# A nanobody against a Streptomyces carrier domain-containing protein

The target is a carrier domain-containing protein from Streptomyces.

Target sequence: MTAHSHTVSEIVVRHWLAERIGILLDRAGHEIQPDVLMAEYGLDSLQAVALAGEAEDRWGLPVDPDVAWQYPTVALLAAHLAARIADGD

Starting nanobody, numbered sequentially rather than by an antibody scheme: QVQLVESGGGVVQPGRSLRLSCAASGFTSSISNIGWYRQAPGKQRELVASIVSRDGIKNYADSVKGRFTISRDNSKNTMYLQMNSLKPEDTAVYYCATIERVRGTFPRYIHWGQGTQVTVSS

Structure prediction before any mutation:
């Protein structure tokens, strides 16, 4: 049995996350540094849950509402999501 | 109630190793992440390494991958950071932290230690 998925580069996911966080915080995405805690930019609990839901919608896979604190930087969250997307289904 | 105390920092030459310890006192039952962070003068505090509490997955910043190893001894309520092949750019105050698990819309709490200085210089 073969799992099917479309591979998305980790860099693409990083840029997407930074842009979405920027929109949530009314900032330019390039201001969001990949190794800084997202919470240090002022991302609150509701926005973090919203980000998880947006990722779920964008790539069609279940995303834990707590994911932004399990992987609390853009770099870590992007790596997690890219790996999930690569595993598919 | 949760207290985090870092130790093991110091002044070392490039290429050497240090091991940081973070002793926790008090009990926390709703933790999303435990980890090490660092802050150099004039910079934002940044992630070094973390453990996702739910599944135990360890994560590292790109700048430390292959050199640093995070570990946890739950029987001692202690987290460690083994830092090998230290570079001058690793110079910073190192903090351990726990991030509480989100429930609904309640504010999330991050518990920080007081920090331990690591200085890597010739």
């Amino acid at each position: 049995m073969t799992a099917h998925s479309h591979t998305v580069s980790e860099i693409v996911v990083r840029h997407w996350l930074a842009e979405r966080i920027g929109i949530l915080l009314d900032r330019a995405g390039h201001e969001i540094q990949p190794d800084v805690l997202m919470a240090e930019y002022g991302l609150d609990s509701l926005q973090a849950v919203a980000l998880a839901g947006e990722a779920e919608d964008r790539w069609g896979l279940p995303v834990d509402p707590d994911v932004a604190w399990q992987y609390p930087t853009v770099a870590l969250l992007a790596a997690h999501l890219a790996a999930r997307i690569a595993d598919g289904d | 109630q949760v207290q985090l105390v870092e130790s093991g920092g110091g002044v070392v030459q490039p290429g050497r190793s240090l091991r940081l310890s973070c002793a926790a006192s008090g009990f926390t039952s709703s933790i999303s992440n435990i980890g090490w962070y660092r802050q150099a003068p004039g910079k934002q505090r940044e992630l070094v390494a973390s453990i996702v509490s739910r599944d135990g997955i360890k994560n590292y910043a790109d700048s430390v991958k292959g050199r640093f190893t995070i570990s946890r001894d739950n029987s001692k309520n202690t987290m460690y950071l083994q830092m090998n092949s230290l570079k001058p750019e690793d110079t910073a105050v190192y903090y351990c932290a726990t991030i509480e698990r989100v429930r609904g819309t309640f504010p999330r709490y991050i518990h920080w230690g007081q920090g331990t200085q690591v200085t890597v210089s010739s």

All structures and binding effects here are predicted from modelled interfaces, not measured.

## CDR3 beside the target's Asp66 and Trp69

With R108K in place, the target is predicted to be engaged about as well as by the starting design. The binder's Arg108, in CDR3, forms a salt bridge with the target's Asp66 and lies against its Trp69. Lysine keeps the charge but finds no lasting partner, and two hydrogen bonds also go, from the binder's Ser32 and Phe106 to the target's Asp66 and Ser45 respectively. Arginine apparently brings little net benefit here. Ties are not carried forward, so the start remains the best design so far.

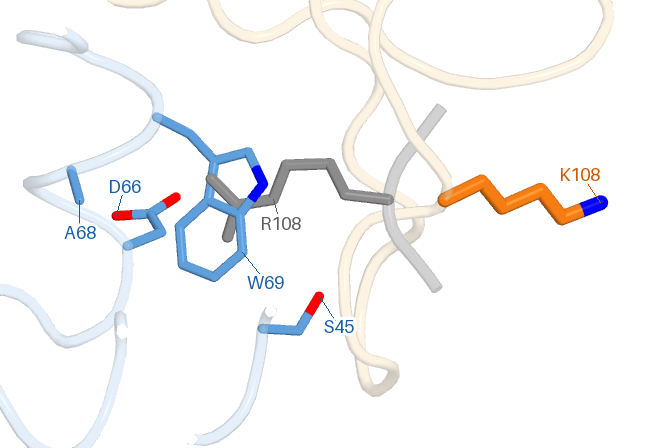
R108K near the target's Asp66 and Trp69, with the old side chain gray, the new one orange and target residues blue. These views use one predicted model apiece and draw its polar contacts as dashes; only those that persist from model to model count as bonds in the text.

Introduced into CDR3, V102F leaves the predicted affinity essentially unchanged. Val102 has no consistent contact, whereas phenylalanine reaches the target's Val49, Asp66 and Trp69 and adds a backbone hydrogen bond to Asp66. Extra contacts need not mean a better design.

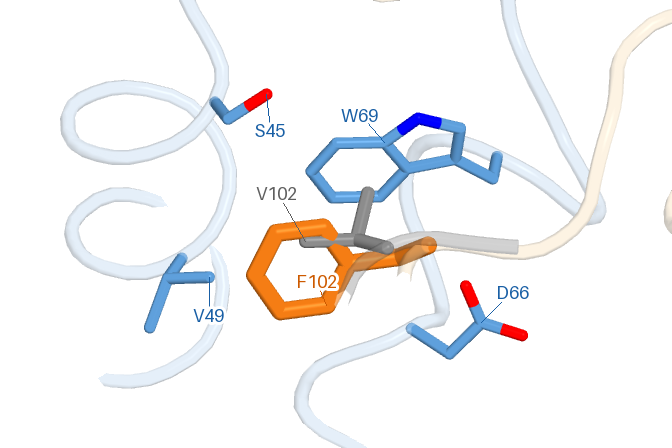
V102F beside the target's Val49, Asp66 and Trp69.

## CDR2 and the middle of CDR3

The next candidate carries V52L, and predicted binding worsens sharply. The binder's Val52, in CDR2, rests against the target's Gln70 and Tyr71. Leucine is also hydrophobic, but longer and branched farther from the backbone. It may not fit, although this candidate has no reliable modelled placement to confirm that.

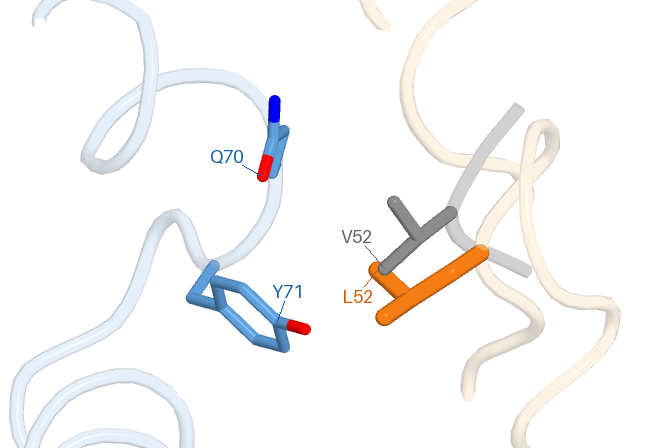
V52L beside the target's Gln70 and Tyr71.

With D55Y, modelled engagement is far worse than for the best design so far. Asp55 of CDR2 only grazes the target's Tyr71. The tyrosine variant cannot be placed with confidence, so contacts do not explain the loss.

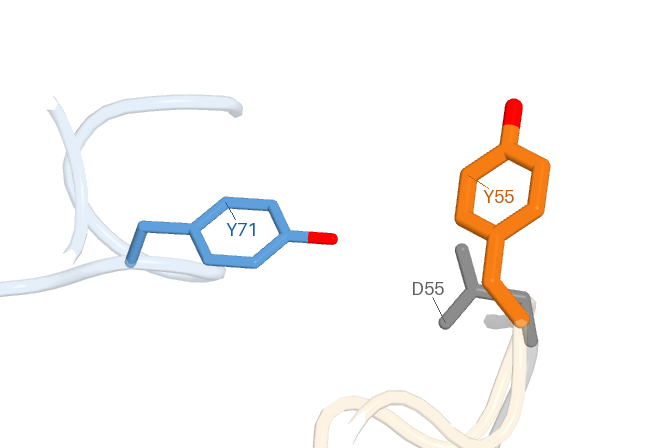
D55Y laid onto the earlier design's pose, near the target's Tyr71.

In CDR3, T105N gives about the same predicted affinity. Neither threonine nor asparagine keeps contact with the target, which may explain the tolerance. The hydrogen bond from the binder's Ser32 to the target's Asp66 again disappears without evident cost.

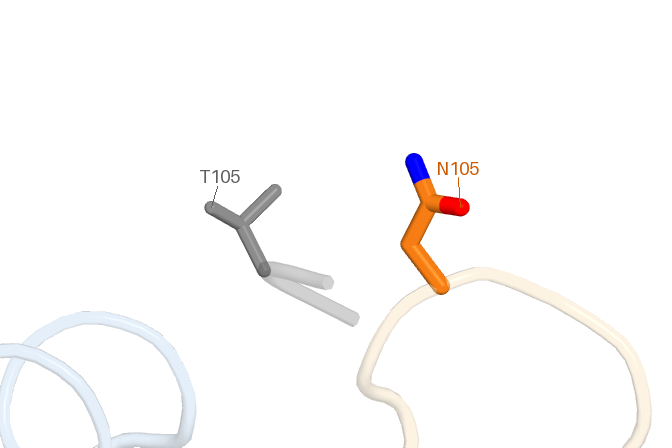
T105N, with the old binder laid onto the new pose and no target residue near enough to draw.

Back in CDR2, the edit is D55V, and predicted binding worsens. Valine replaces the aspartate that brushes the target's Tyr71, and no dependable pose emerges. Since both replacements are less polar and uncharged, Asp55 may help through solvation or loop shape.

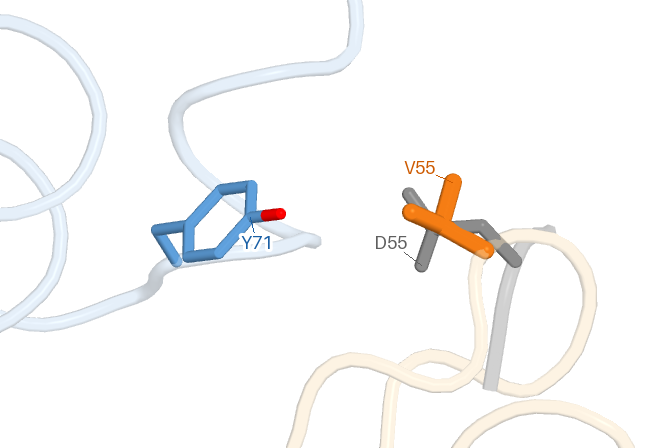
D55V laid onto the earlier design's pose, near the target's Tyr71.

With V52S in place, the target is predicted to be held less well. Small, polar serine would offer less nonpolar surface than valine to the target's Gln70 and Tyr71, though the resulting geometry is uncertain.

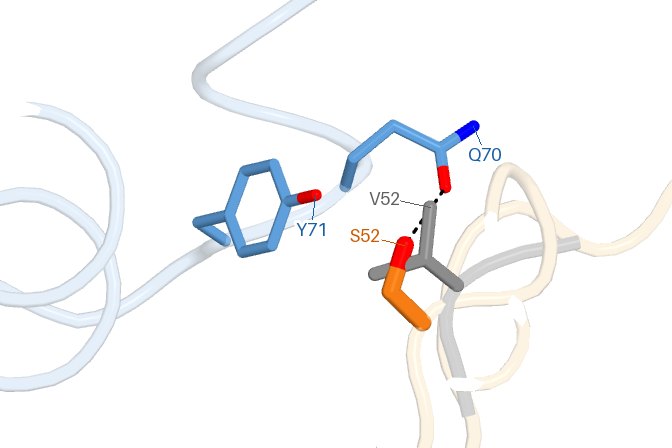
V52S beside the target's Gln70 and Tyr71.

At the same position, V52F severely compromises predicted affinity. The pose is again unreliable, but a rigid ring may be too large for the space valine fills against the target's Gln70 and Tyr71. Hydrophobicity alone does not seem sufficient.

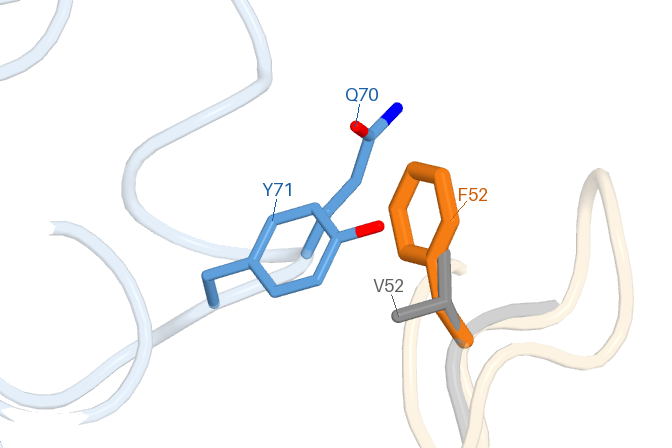
V52F laid onto the earlier design's pose, beside the target's Gln70 and Tyr71.

The next CDR2 edit is R54N, and predicted binding holds. Arg54 forms a salt bridge with the target's Asp64, while asparagine merely skims its Gln70. Elsewhere, the binder's Phe106 gains contact with the target's Val49. The bridge may be worth little, as is common where water competes for charges, or the new contact may compensate. The starting design is still the reference.

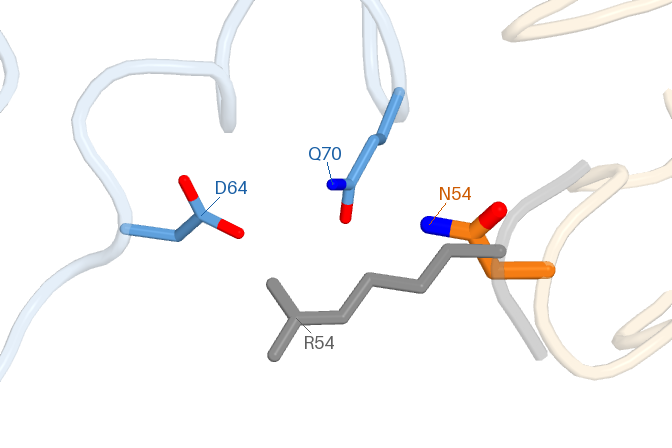
R54N with the target's Asp64 and Gln70.

## Around the target's Trp69, Gln70 and Ser45

With R108V in place, the target is predicted to be engaged far better, and this candidate becomes the best design so far. Valine gives up the salt bridge to the target's Asp66 but stays against Trp69. The binder's Arg101 now also meets that ring, while its Ser32 loses the hydrogen bond to Asp66. A compact nonpolar side chain plausibly suits the tryptophan better than long, charged arginine or lysine, and may leave neighbours room to settle.

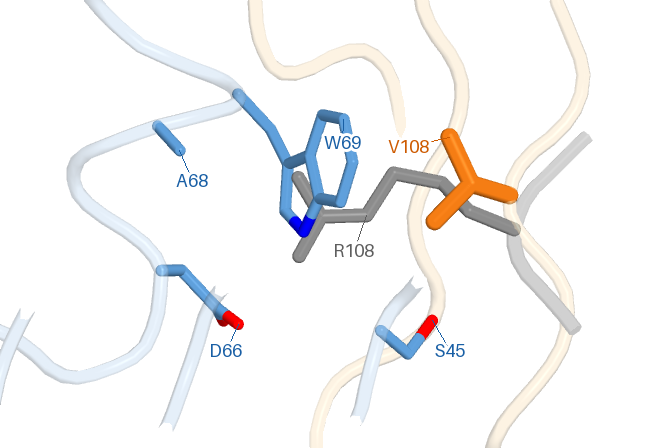
R108V near the target's Ser45, Asp66 and Trp69.

Added on top of R108V, V52Y greatly reduces predicted affinity. Tyrosine lies against the target's Trp69 and Gln70, where valine meets Gln70 and Tyr71. The binder's Asn33 moves its hydrogen bond from the target's Gln70 backbone to that of Trp69 and loses contact with Pro72. New contacts from the binder's Leu47 and Asn59 do not make up the difference, suggesting that the bulky ring pushes the interface out of register. Val52 stays.

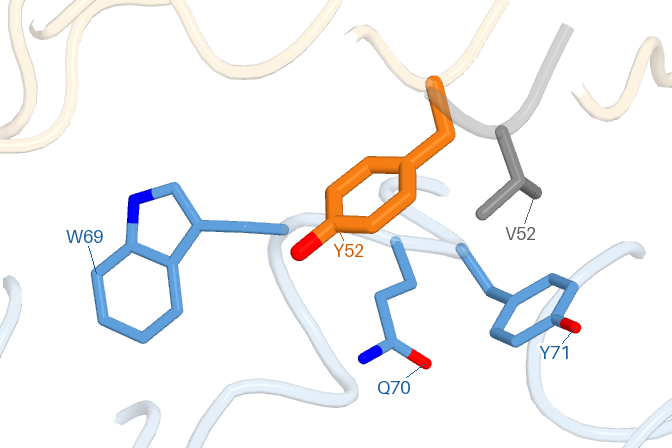
V52Y beside the target's Trp69, Gln70 and Tyr71.

In CDR1 the edit is S32I, and predicted binding improves. In the R108V design, Ser32 touches only the target's Trp69, whereas isoleucine spans Trp69 and Gln70. With serine's hydrogen bond already gone, a larger nonpolar group probably covers this surface at little cost.

Other binder residues adjust too. Asn59 reaches the target's Tyr71, Phe106 reaches Val49, Arg101 leaves Trp69, and the backbone hydrogen bond to the target's Ser45 passes from Phe106 to Val108. S32I/R108V is carried forward.

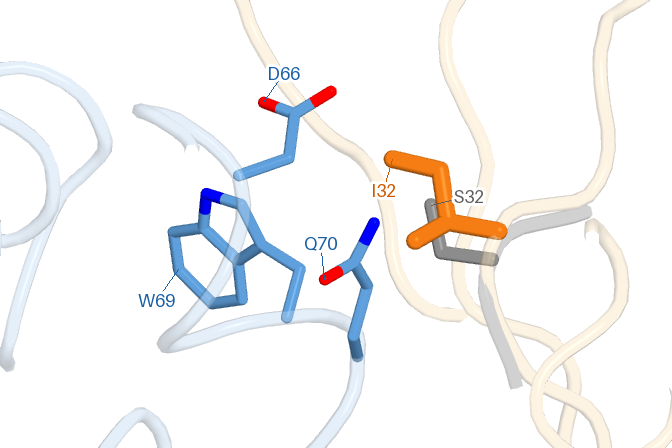
S32I near the target's Asp66, Trp69 and Gln70.

With V108M, modelled engagement is far worse than for the best design so far. Methionine keeps contact with the target's Trp69 and extends to Ala39, but the backbone hydrogen bond to Ser45 returns to the binder's Phe106. That phenylalanine loses its packing against the target's Ser45 and Val49, and the framework's Gln44 loses a hydrogen bond to the target's Tyr41. The longer side chain seems to unsettle the surrounding interface.

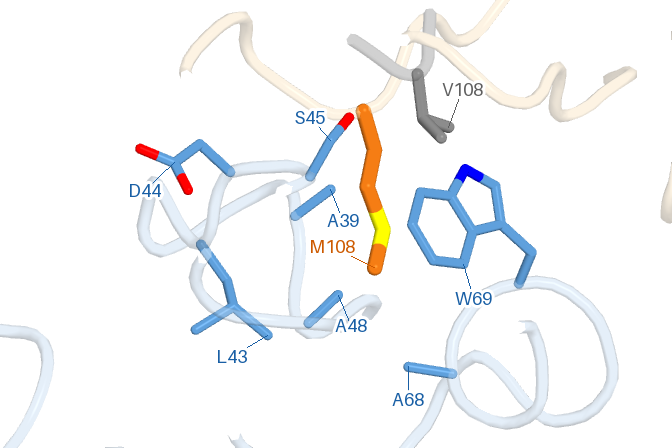
V108M, with the old binder laid onto the new pose, near the target's Ala39, Ser45 and Trp69.

Introduced into CDR1, N33T roughly conserves predicted affinity. Asn33 hydrogen-bonds to the backbone of the target's Gln70 and touches Pro72, while threonine simply leans on Gln70. That hydrogen bond therefore looks replaceable.

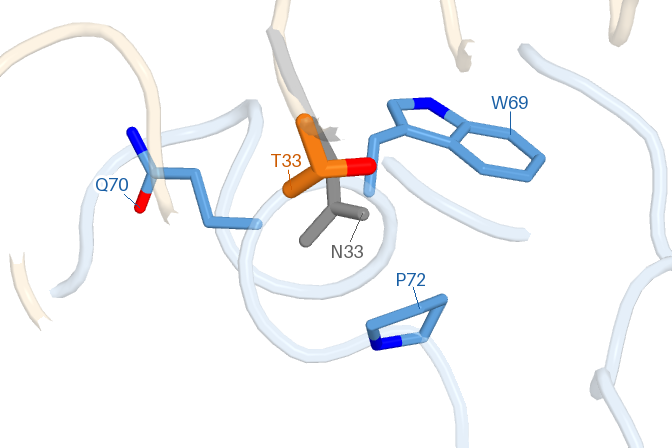
N33T near the target's Trp69, Gln70 and Pro72.

The next candidate carries V108I, and predicted binding holds. Isoleucine preserves both the contact with the target's Trp69 and the backbone hydrogen bond to its Ser45. Like valine, and unlike methionine, arginine or lysine, it branches at the beta carbon, which suggests that shape matters alongside nonpolar character.

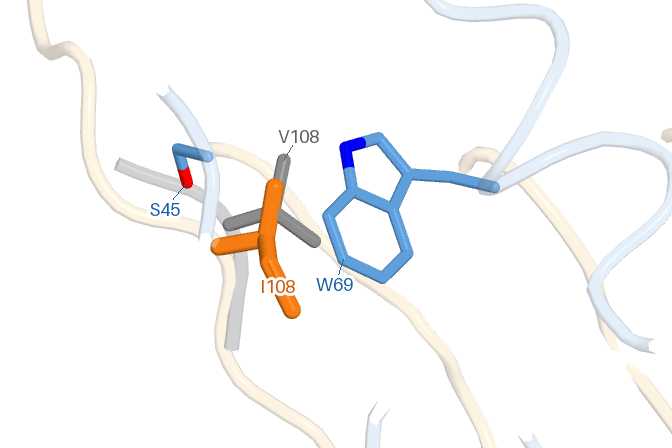
V108I with the target's Ser45 and Trp69.

With F106M in CDR3, the target is expected to be engaged about as well as by the best design so far. Phe106 covers the target's Ser45, Leu46 and Val49. Methionine loses Leu46, keeps the other two and adds a backbone hydrogen bond to Ser45. This helical surface apparently does not require an aromatic ring.

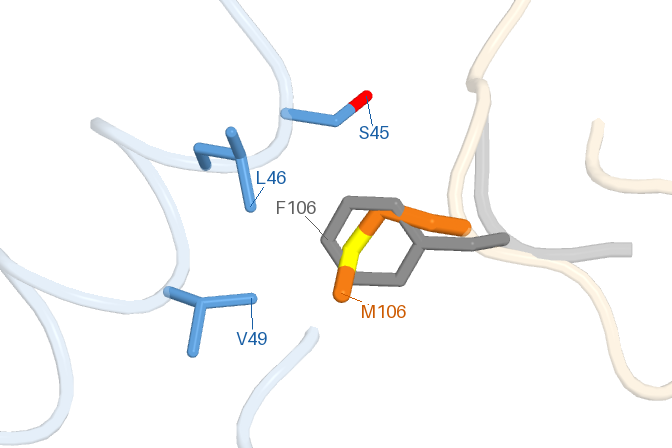
F106M against the target's Ser45, Leu46 and Val49.

## The whole interface

The best design overall is S32I/R108V, which has a confidently modelled interface and is predicted to bind far better than the start.

Final sequence: QVQLVESGGGVVQPGRSLRLSCAASGFTSSIINIGWYRQAPGKQRELVASIVSRDGIKNYADSVKGRFTISRDNSKNTMYLQMNSLKPEDTAVYYCATIERVRGTFPVYIHWGQGTQVTVSS

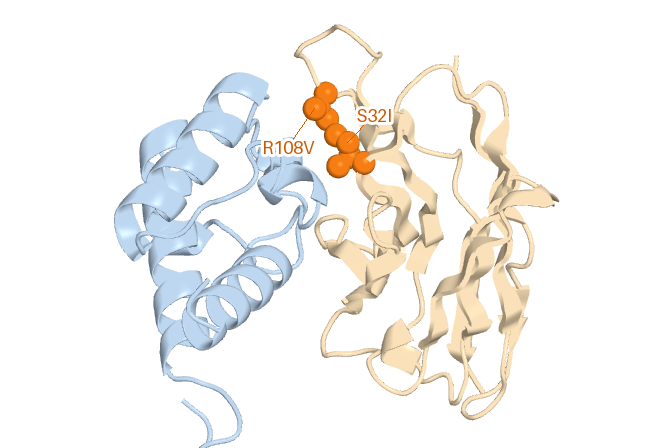
The final complex, with the target pale blue, the binder pale orange and the S32I/R108V side chains as orange spheres.

The predictions favor closely fitted nonpolar side chains around the target's stretch from Trp69 to Pro72. On the binder, that means valine or isoleucine at 108, isoleucine at 32 and valine at 52. The binder's Ile99 also covers the target's Trp69 and Pro72, though its contribution is untested.

The framework contacts are likewise untested. The binder's Tyr37 and Trp112 meet the target's Leu37, its Leu47 pairs backbone to backbone with Asp35, and its Gln44 and Arg45 make polar links to Tyr41 and Glu40 respectively.

Binder positions 33, 54, 102, 105 and 106 each tolerate the one alternative tried. The predictions disfavor long side chains at 108, even one that offers a salt bridge, as well as larger residues or serine at 52, and valine or tyrosine in place of Asp55. For this target they favor fit over added contacts.